Side-chain replacements in a minibinder against a Bacteroides IrrE N-terminal-like domain-containing protein

Target, an IrrE N-terminal-like domain-containing protein from Bacteroides: MTSIKMTDIDPALALKILNVKLGSILKIAEEKYGIRDTSYSICGVSYTEEGFPHTWFPFLSSKVVGIRVMDICKNDINRGLYQLAHETIHCLCPHRGINANVLEEGLATHFSAEYMDQHEGQPDWHPAETDYKYVLALKCIKKALEIDPNIITKLVAKERNFVNITEDMILEVSPEFPRDLAKILTTDFYNYSWIELANKIE

Starting binder: MLEFSDEEFEKARRLIEQYEEEGELDIAEIFDALGLDEDDYSDEEVREIAAAALRTVYAFVESGSDDLGRLLVNFAFLREAYR

The predicted pose of the binder on its target:
Amino acid sequence: MTSIKMTDIDPALALKILNVKLGSILKIAEEKYGIRDTSYSICGVSYTEEGFPHTWFPFLSSKVVGIRVMDICKNDINRGLYQLAHETIHCLCPHRGINANVLEEGLATHFSAEYMDQHEGQPDWHPAETDYKYVLALKCIKKALEIDPNIITKLVAKERNFVNITEDMILEVSPEFPRDLAKILTTDFYNYSWIELANKIE
Amino acid sequence: MLEFSDEEFEKARRLIEQYEEEGELDIAEIFDALGLDEDDYSDEEVREIAAAALRTVYAFVESGSDDLGRLLVNFAFLREAYR
Repeated sequence: MTSIKMTDIDPALALKILNVKLGSILKIAEEKYGIRDTSYSICGVSYTEEGFPHTWFPFLSSKVVGIRVMDICKNDINRGLYQLAHETIHCLCPHRGINANVLEEGLATHFSAEYMDQHEGQPDWHPAETDYKYVLALKCIKKALEIDPNIITKLVAKERNFVNITEDMILEVSPEFPRDLAKILTTDFYNYSWIELANKIE
Repeated sequence: MLEFSDEEFEKARRLIEQYEEEGELDIAEIFDALGLDEDDYSDEEVREIAAAALRTVYAFVESGSDDLGRLLVNFAFLREAYR
């Protein structure tokens, strides 16, 4: 094979593209949000029949994390790249058995949109389905970055694992940061209490 | 801060022109532009890396940007991930 064209890319090759691009996406994420926890090995990208993308841990006693994107991505590489970029943020410091907080999920959503715009030529790409929690978490992160553009890098310098970031840590590195927003960002994403508070802050 | 040589810009421009003219890219020229040696990879890996680079060229062309630096930044990331 001496040349390659877009019509050579079938669903099987599309998954391989995702696996190759994982390396570059990860480098981009590390440059933005700090070097990942290298005690983990990232074993690659596979498809899932689950209704959502996710990270998974193939071994109980080994530090290995994998990325699963929805099998509908087989024929929609933009969706695959978007989901991959999102899950890559969870691979910066994997946490088994602990839910992500609003900060992590909002940042993952923010990064995936930026990645599609800046690196995939898709400035307005977003999934057709709407999930209110992710939209709201994204809004919270955008507001946080508007208040302090360096907030993520300041926090990561103290604590690589997003789920260990506390309200007090945020206020320590950014003393003028709104306490209500710091509380939202450090709340378990799957705890509904942050949603009402986030809607009131605007 | 990434800075790119005149040679890197010339290689990127040639890939863009080839893609726009022919709808395909020469794999040897992709690896030359990436600064990767095909001999370091299996035939399957070569095809996979070339496909990722082709997608990257496609994305640049589809974006309508004339800033080749953006393409070279993406190539630099791909190179570092697999060097």

All structures and binding outcomes described here were predictions, with no affinity measurements behind them.

1. G23Y and E24D changed a binder loop, where Gly23 grazed target Lys5 and Met6, and Glu24 hydrogen-bonded to target Ser3 and lay against Ser3 and Lys5. The pair came out far behind the starting design in the prediction. No reliable binding arrangement emerged; the loss of glycine's flexibility or of glutamate's reach could have been responsible.

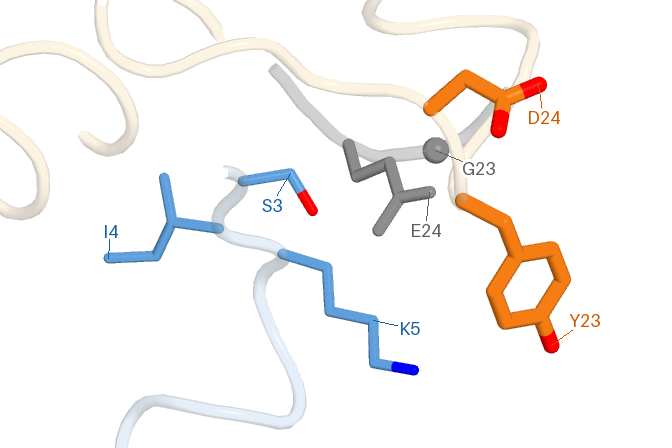
G23Y and E24D overlaid on the earlier pose near target Ser3, Ile4 and Lys5, with old side chains gray, new ones orange and target residues blue. Only one of the repeated predictions is pictured each time, with dashes for its possible hydrogen bonds; only those that persist from model to model count as bonds in the text.

2. E24Y alone replaced the same binder glutamate beside target Ser3 and Lys5. By the model, the variant was far less likely to bind. Its placement was uncertain, suggesting that an aromatic ring could not stand in for the flexible acid.

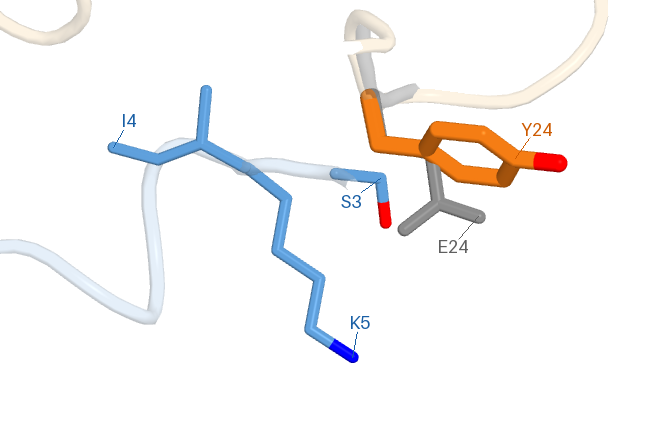
E24Y overlaid on the earlier pose near target Ser3, Ile4 and Lys5.

3. In binder helix 3, T56K replaced a threonine that hydrogen-bonded to target Lys21. This was expected to hurt greatly. The model found no convincing complex, plausibly because a long, positive side chain now faced another lysine.

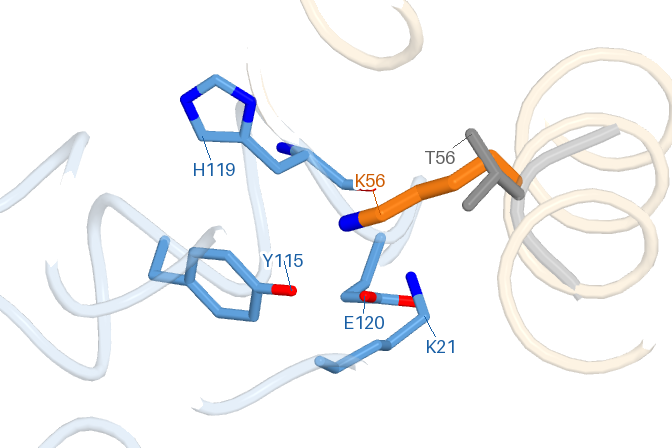
T56K overlaid on the earlier pose near target Lys21, His119 and Glu120.

4. T56S trimmed that partner of target Lys21, while R70K replaced a helix 4 arginine hydrogen-bonded to the backbone of target Gln118. The pair came out ahead in the prediction and became the best design so far. Binder Ser56 only brushed Lys21 and Lys70 had no stable partner, but binder Phe77 gained contact with target Gly23, and binder Leu78 with target Val20. Smaller side chains may have let helix 4 settle closer, though neither replacement could be credited separately.

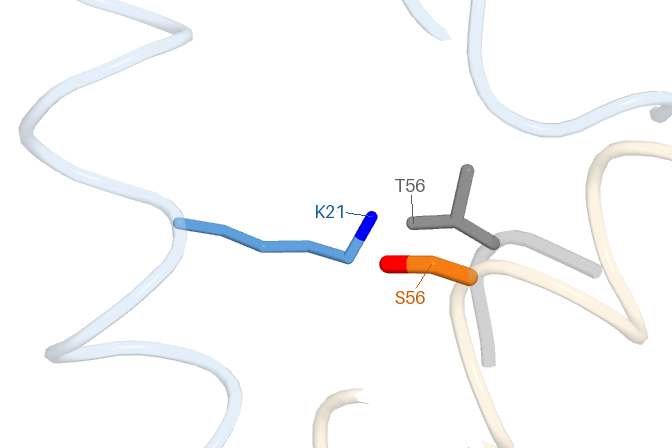
T56S beside target Lys21.

5. R47M replaced a helix 3 arginine that touched target Met1 and Leu13 and formed a salt bridge with Asp10; F77W enlarged a helix 4 ring resting on target Gly23, Ser24 and Lys27. Together they were expected to hurt. Met47 touched target Met1 and Ile4, and Trp77 touched target Ser24 and Ile28. Binder Glu44 gained a salt bridge to target Lys16, perhaps too little to offset losing the Asp10 bridge and binder Leu78's contact with target Val20.

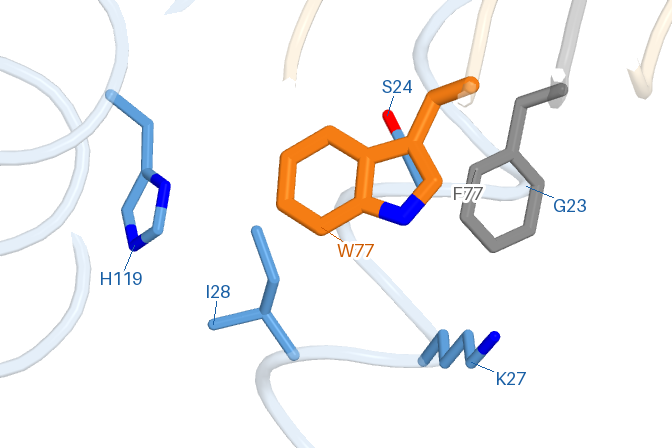
F77W among target Gly23, Ser24, Lys27 and Ile28.

6. R55G removed a helix 3 side chain that lay against target Ile17 and Ile77, hydrogen-bonded to Asn78 and formed a salt bridge with Glu120. The prediction put this variant far behind. It could not be placed reliably, probably because glycine offered none of these interactions and also tends to weaken helices.

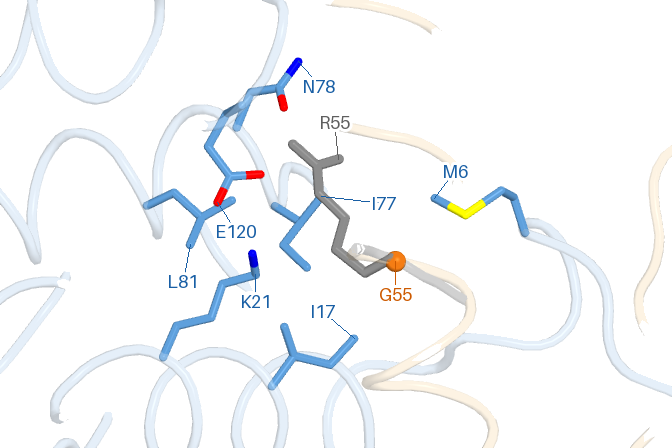
R55G overlaid on the earlier pose near target Ile17, Ile77, Asn78 and Glu120.

7. L25T altered a binder loop residue whose backbone hydrogen-bonded to that of target Ile4. Binding became far less likely, by the model, and no dependable complex formed. The backbone bond alone did not explain this; leucine may have supported the loop's shape.

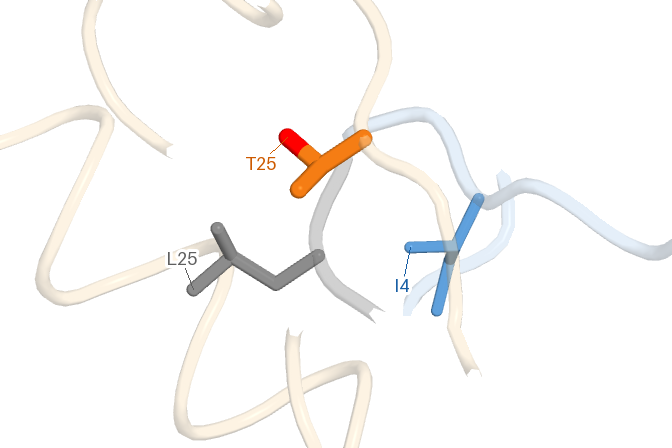
L25T beside target Ile4.

8. E24L put a hydrophobic side chain where binder Glu24 met target Ser3 and Lys5. It was expected to hurt severely. The binding geometry was left unresolved, consistent with a need for glutamate's hydrogen bond to Ser3, which leucine's side chain cannot make.

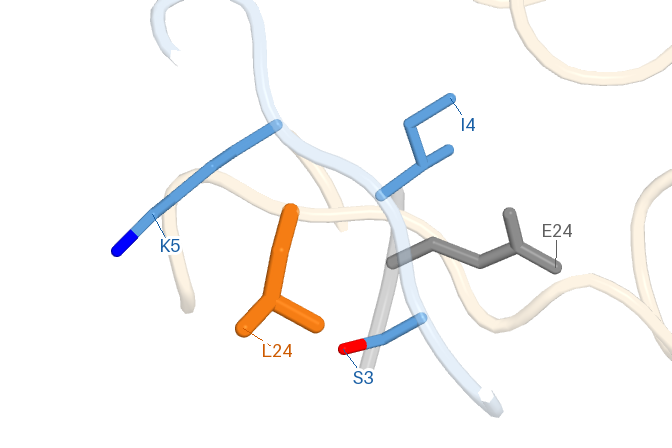
E24L beside target Ser3, Ile4 and Lys5.

9. Y19F removed the hydroxyl from a helix 1 tyrosine that grazed target Met6, and L25S changed the backbone partner of target Ile4. The pair fell far behind in the prediction, with no trustworthy placement. As in trial 7, a small polar residue at position 25 may have unsettled the loop, although Y19F could have contributed.

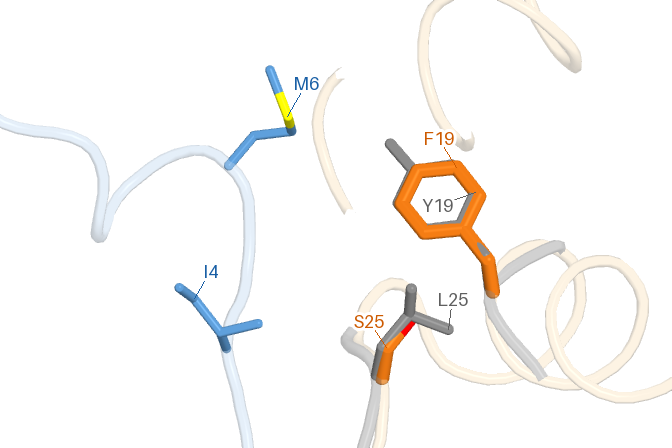
Y19F and L25S overlaid on the earlier pose near target Ile4 and Met6.

10. R47F introduced a ring where binder Arg47 contacted target Met1, Asp10 and Leu13. The model judged binding far less likely and settled on no clear arrangement. Together with trial 5, this suggested that hydrophobic bulk was a poor substitute for positive charge near Asp10.

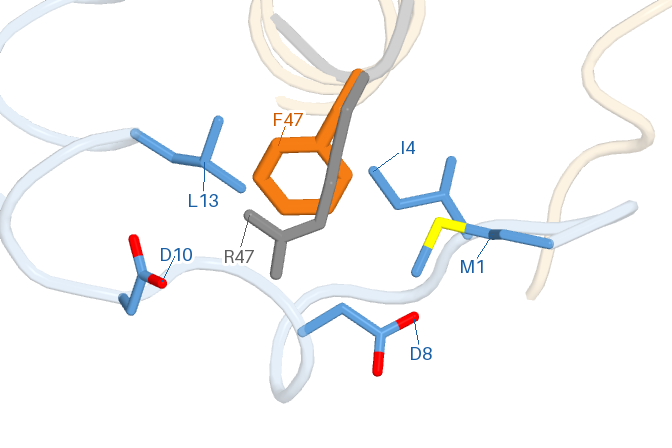
R47F overlaid on the earlier pose near target Met1, Asp10 and Leu13.

11. R47K exchanged the same arginine for lysine, and A59G removed a helix 3 methyl group resting on target Glu120. These replacements were expected to help, and both joined the best design so far. Binder Lys47 only skimmed target Leu13, as Gly59 did target Glu120 and Gly121. Retaining the positive charge may have made lysine acceptable, but these sparser contacts did not explain the gain.

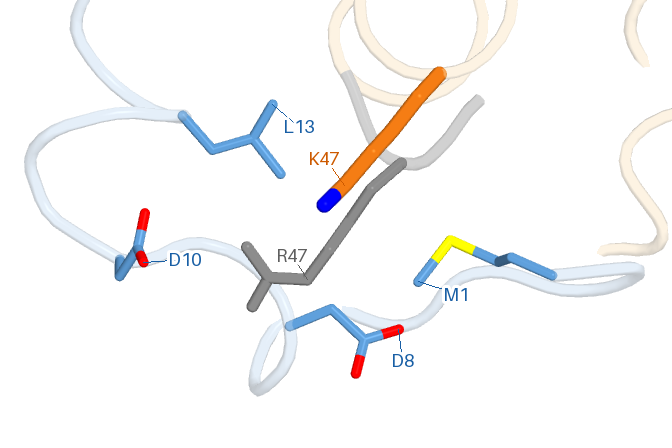
R47K near target Met1, Asp8, Asp10 and Leu13.

12. In binder helix 4, N74D replaced an asparagine that by then made only glancing contact with target Lys21. The variant was more likely to bind, by the model, and became the best design so far. Asp74 formed a salt bridge with target Lys21 and a hydrogen bond with Ser24, while binder Glu24 lost its packing against target Ser3. Adding a complementary charge with almost no change in size probably accounted for the gain.

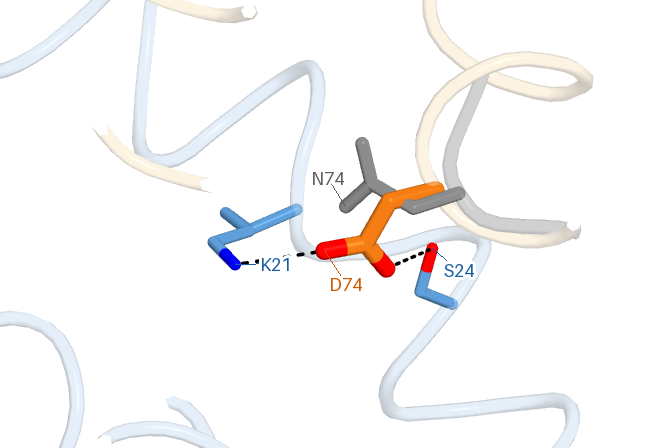
N74D beside target Lys21 and Ser24, with the old binder overlaid on the new pose.

13. E62D shortened a helix 3 glutamate lying against target Gly121. It came out far behind in the prediction. Binder Asp62 still touched Gly121, so the contacts left the setback unexplained.

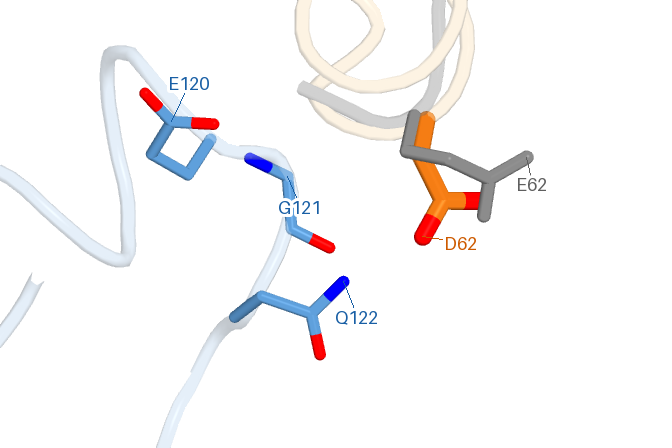
E62D near target Glu120, Gly121 and Gln122.

14. L2A trimmed a binder loop leucine touching target Lys27, and L78Y enlarged a helix 4 leucine touching target Val20. The combination was expected to hurt greatly. Ala2 lost its contact, whereas Tyr78 kept Val20 and added packing and a hydrogen bond with target Lys21; binder Ala52 and Tyr82 also reached Val20. Losing the Lys27 contact or crowding Lys21 may have outweighed these additions.

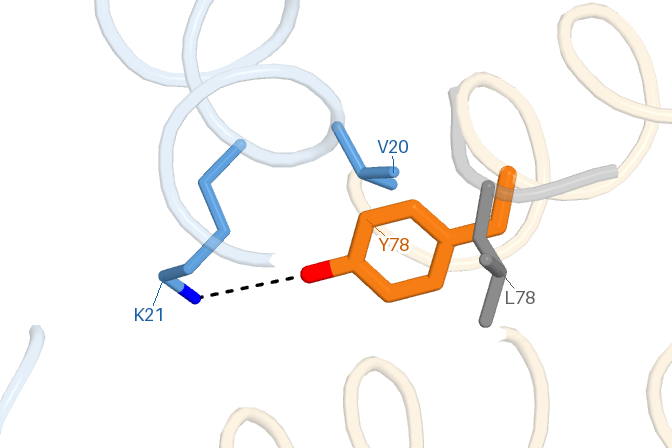
L78Y beside target Val20 and Lys21.

15. D74A removed the binder carboxylate that engaged target Lys21 and Ser24. By the model, this made binding far less likely. The binder shifted, bringing Ala74 against target Glu120. Despite new packing against target Met1, Ser3 and Leu13, binder Leu2 lost target Lys27, and binder Arg55 lost target Ile17 and Asn78. Asp74 thus appeared to hold the wider interface in register.

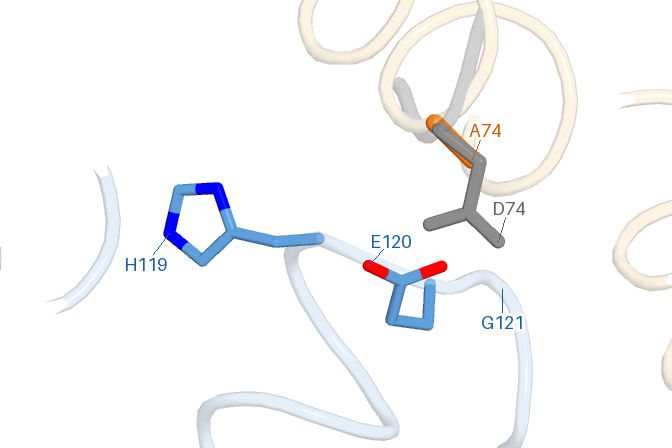
D74A near target His119, Glu120 and Gly121, with the old binder overlaid on the new pose.

16. A51S and E62R changed helix 3 residues touching target Ile9 and Gly121, respectively. The pair came out about level in the prediction and was not kept. Both contacts persisted, and Arg62 added a hydrogen bond to the Gly121 backbone. Binder Glu48 gained a salt bridge to target Lys16 and binder Leu54 reached target Ile9, but binder Arg55 left target Ile17, so gains and losses may have cancelled.

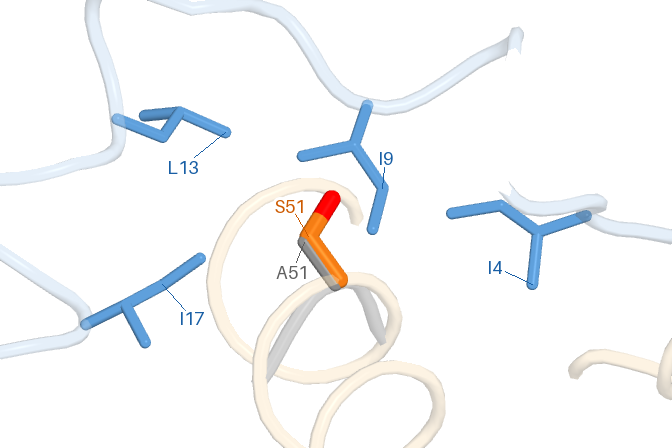
A51S among target Ile4, Ile9, Leu13 and Ile17.

The best design overall came from trial 12 and carried R47K, T56S, A59G, R70K and N74D. It finished far ahead of the start in the prediction, with a confidently modelled interface.

Final binder: MLEFSDEEFEKARRLIEQYEEEGELDIAEIFDALGLDEDDYSDEEVKEIAAAALRSVYGFVESGSDDLGKLLVDFAFLREAYR

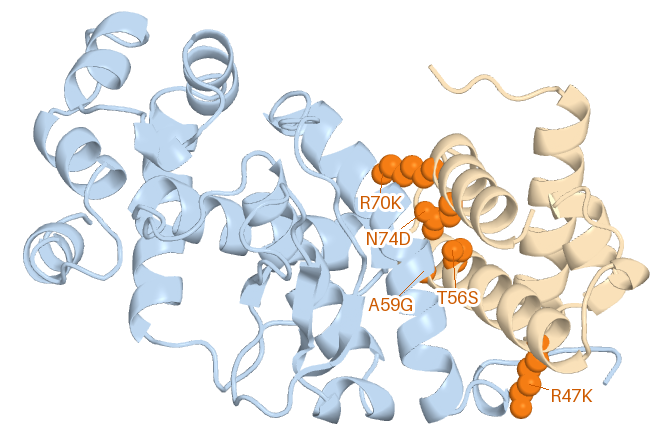
The final complex, with the target pale blue, the binder pale orange and side chains that differ from the start as orange spheres.

The predictions favored a binder that followed the target's N-terminus, with backbone hydrogen bonds from binder Leu25 and Ile27 to target Ile4 and Thr2. Binder Ala50, Ala51, Leu54 and Tyr58 covered hydrophobic target Ile4, Met6 and Ile9, while binder Phe77 and Leu78 lay along the target helix from Val20 to Lys27. Around this packing, the preferred binder side chains were glutamate at 24 for target Ser3, a positive residue at 47 for Asp10, arginine at 55 for Asn78 and Glu120, and a small hydroxyl residue at 56 together with aspartate at 74 for Lys21.

The predictions argued against replacing binder Glu24 or Arg55, and against small polar residues at binder position 25, hydrophobic ones at 47, lysine at 56, aspartate at 62 and loss of the charge at 74. Larger rings at 77 and 78 also fared poorly, although each was tried only alongside another replacement.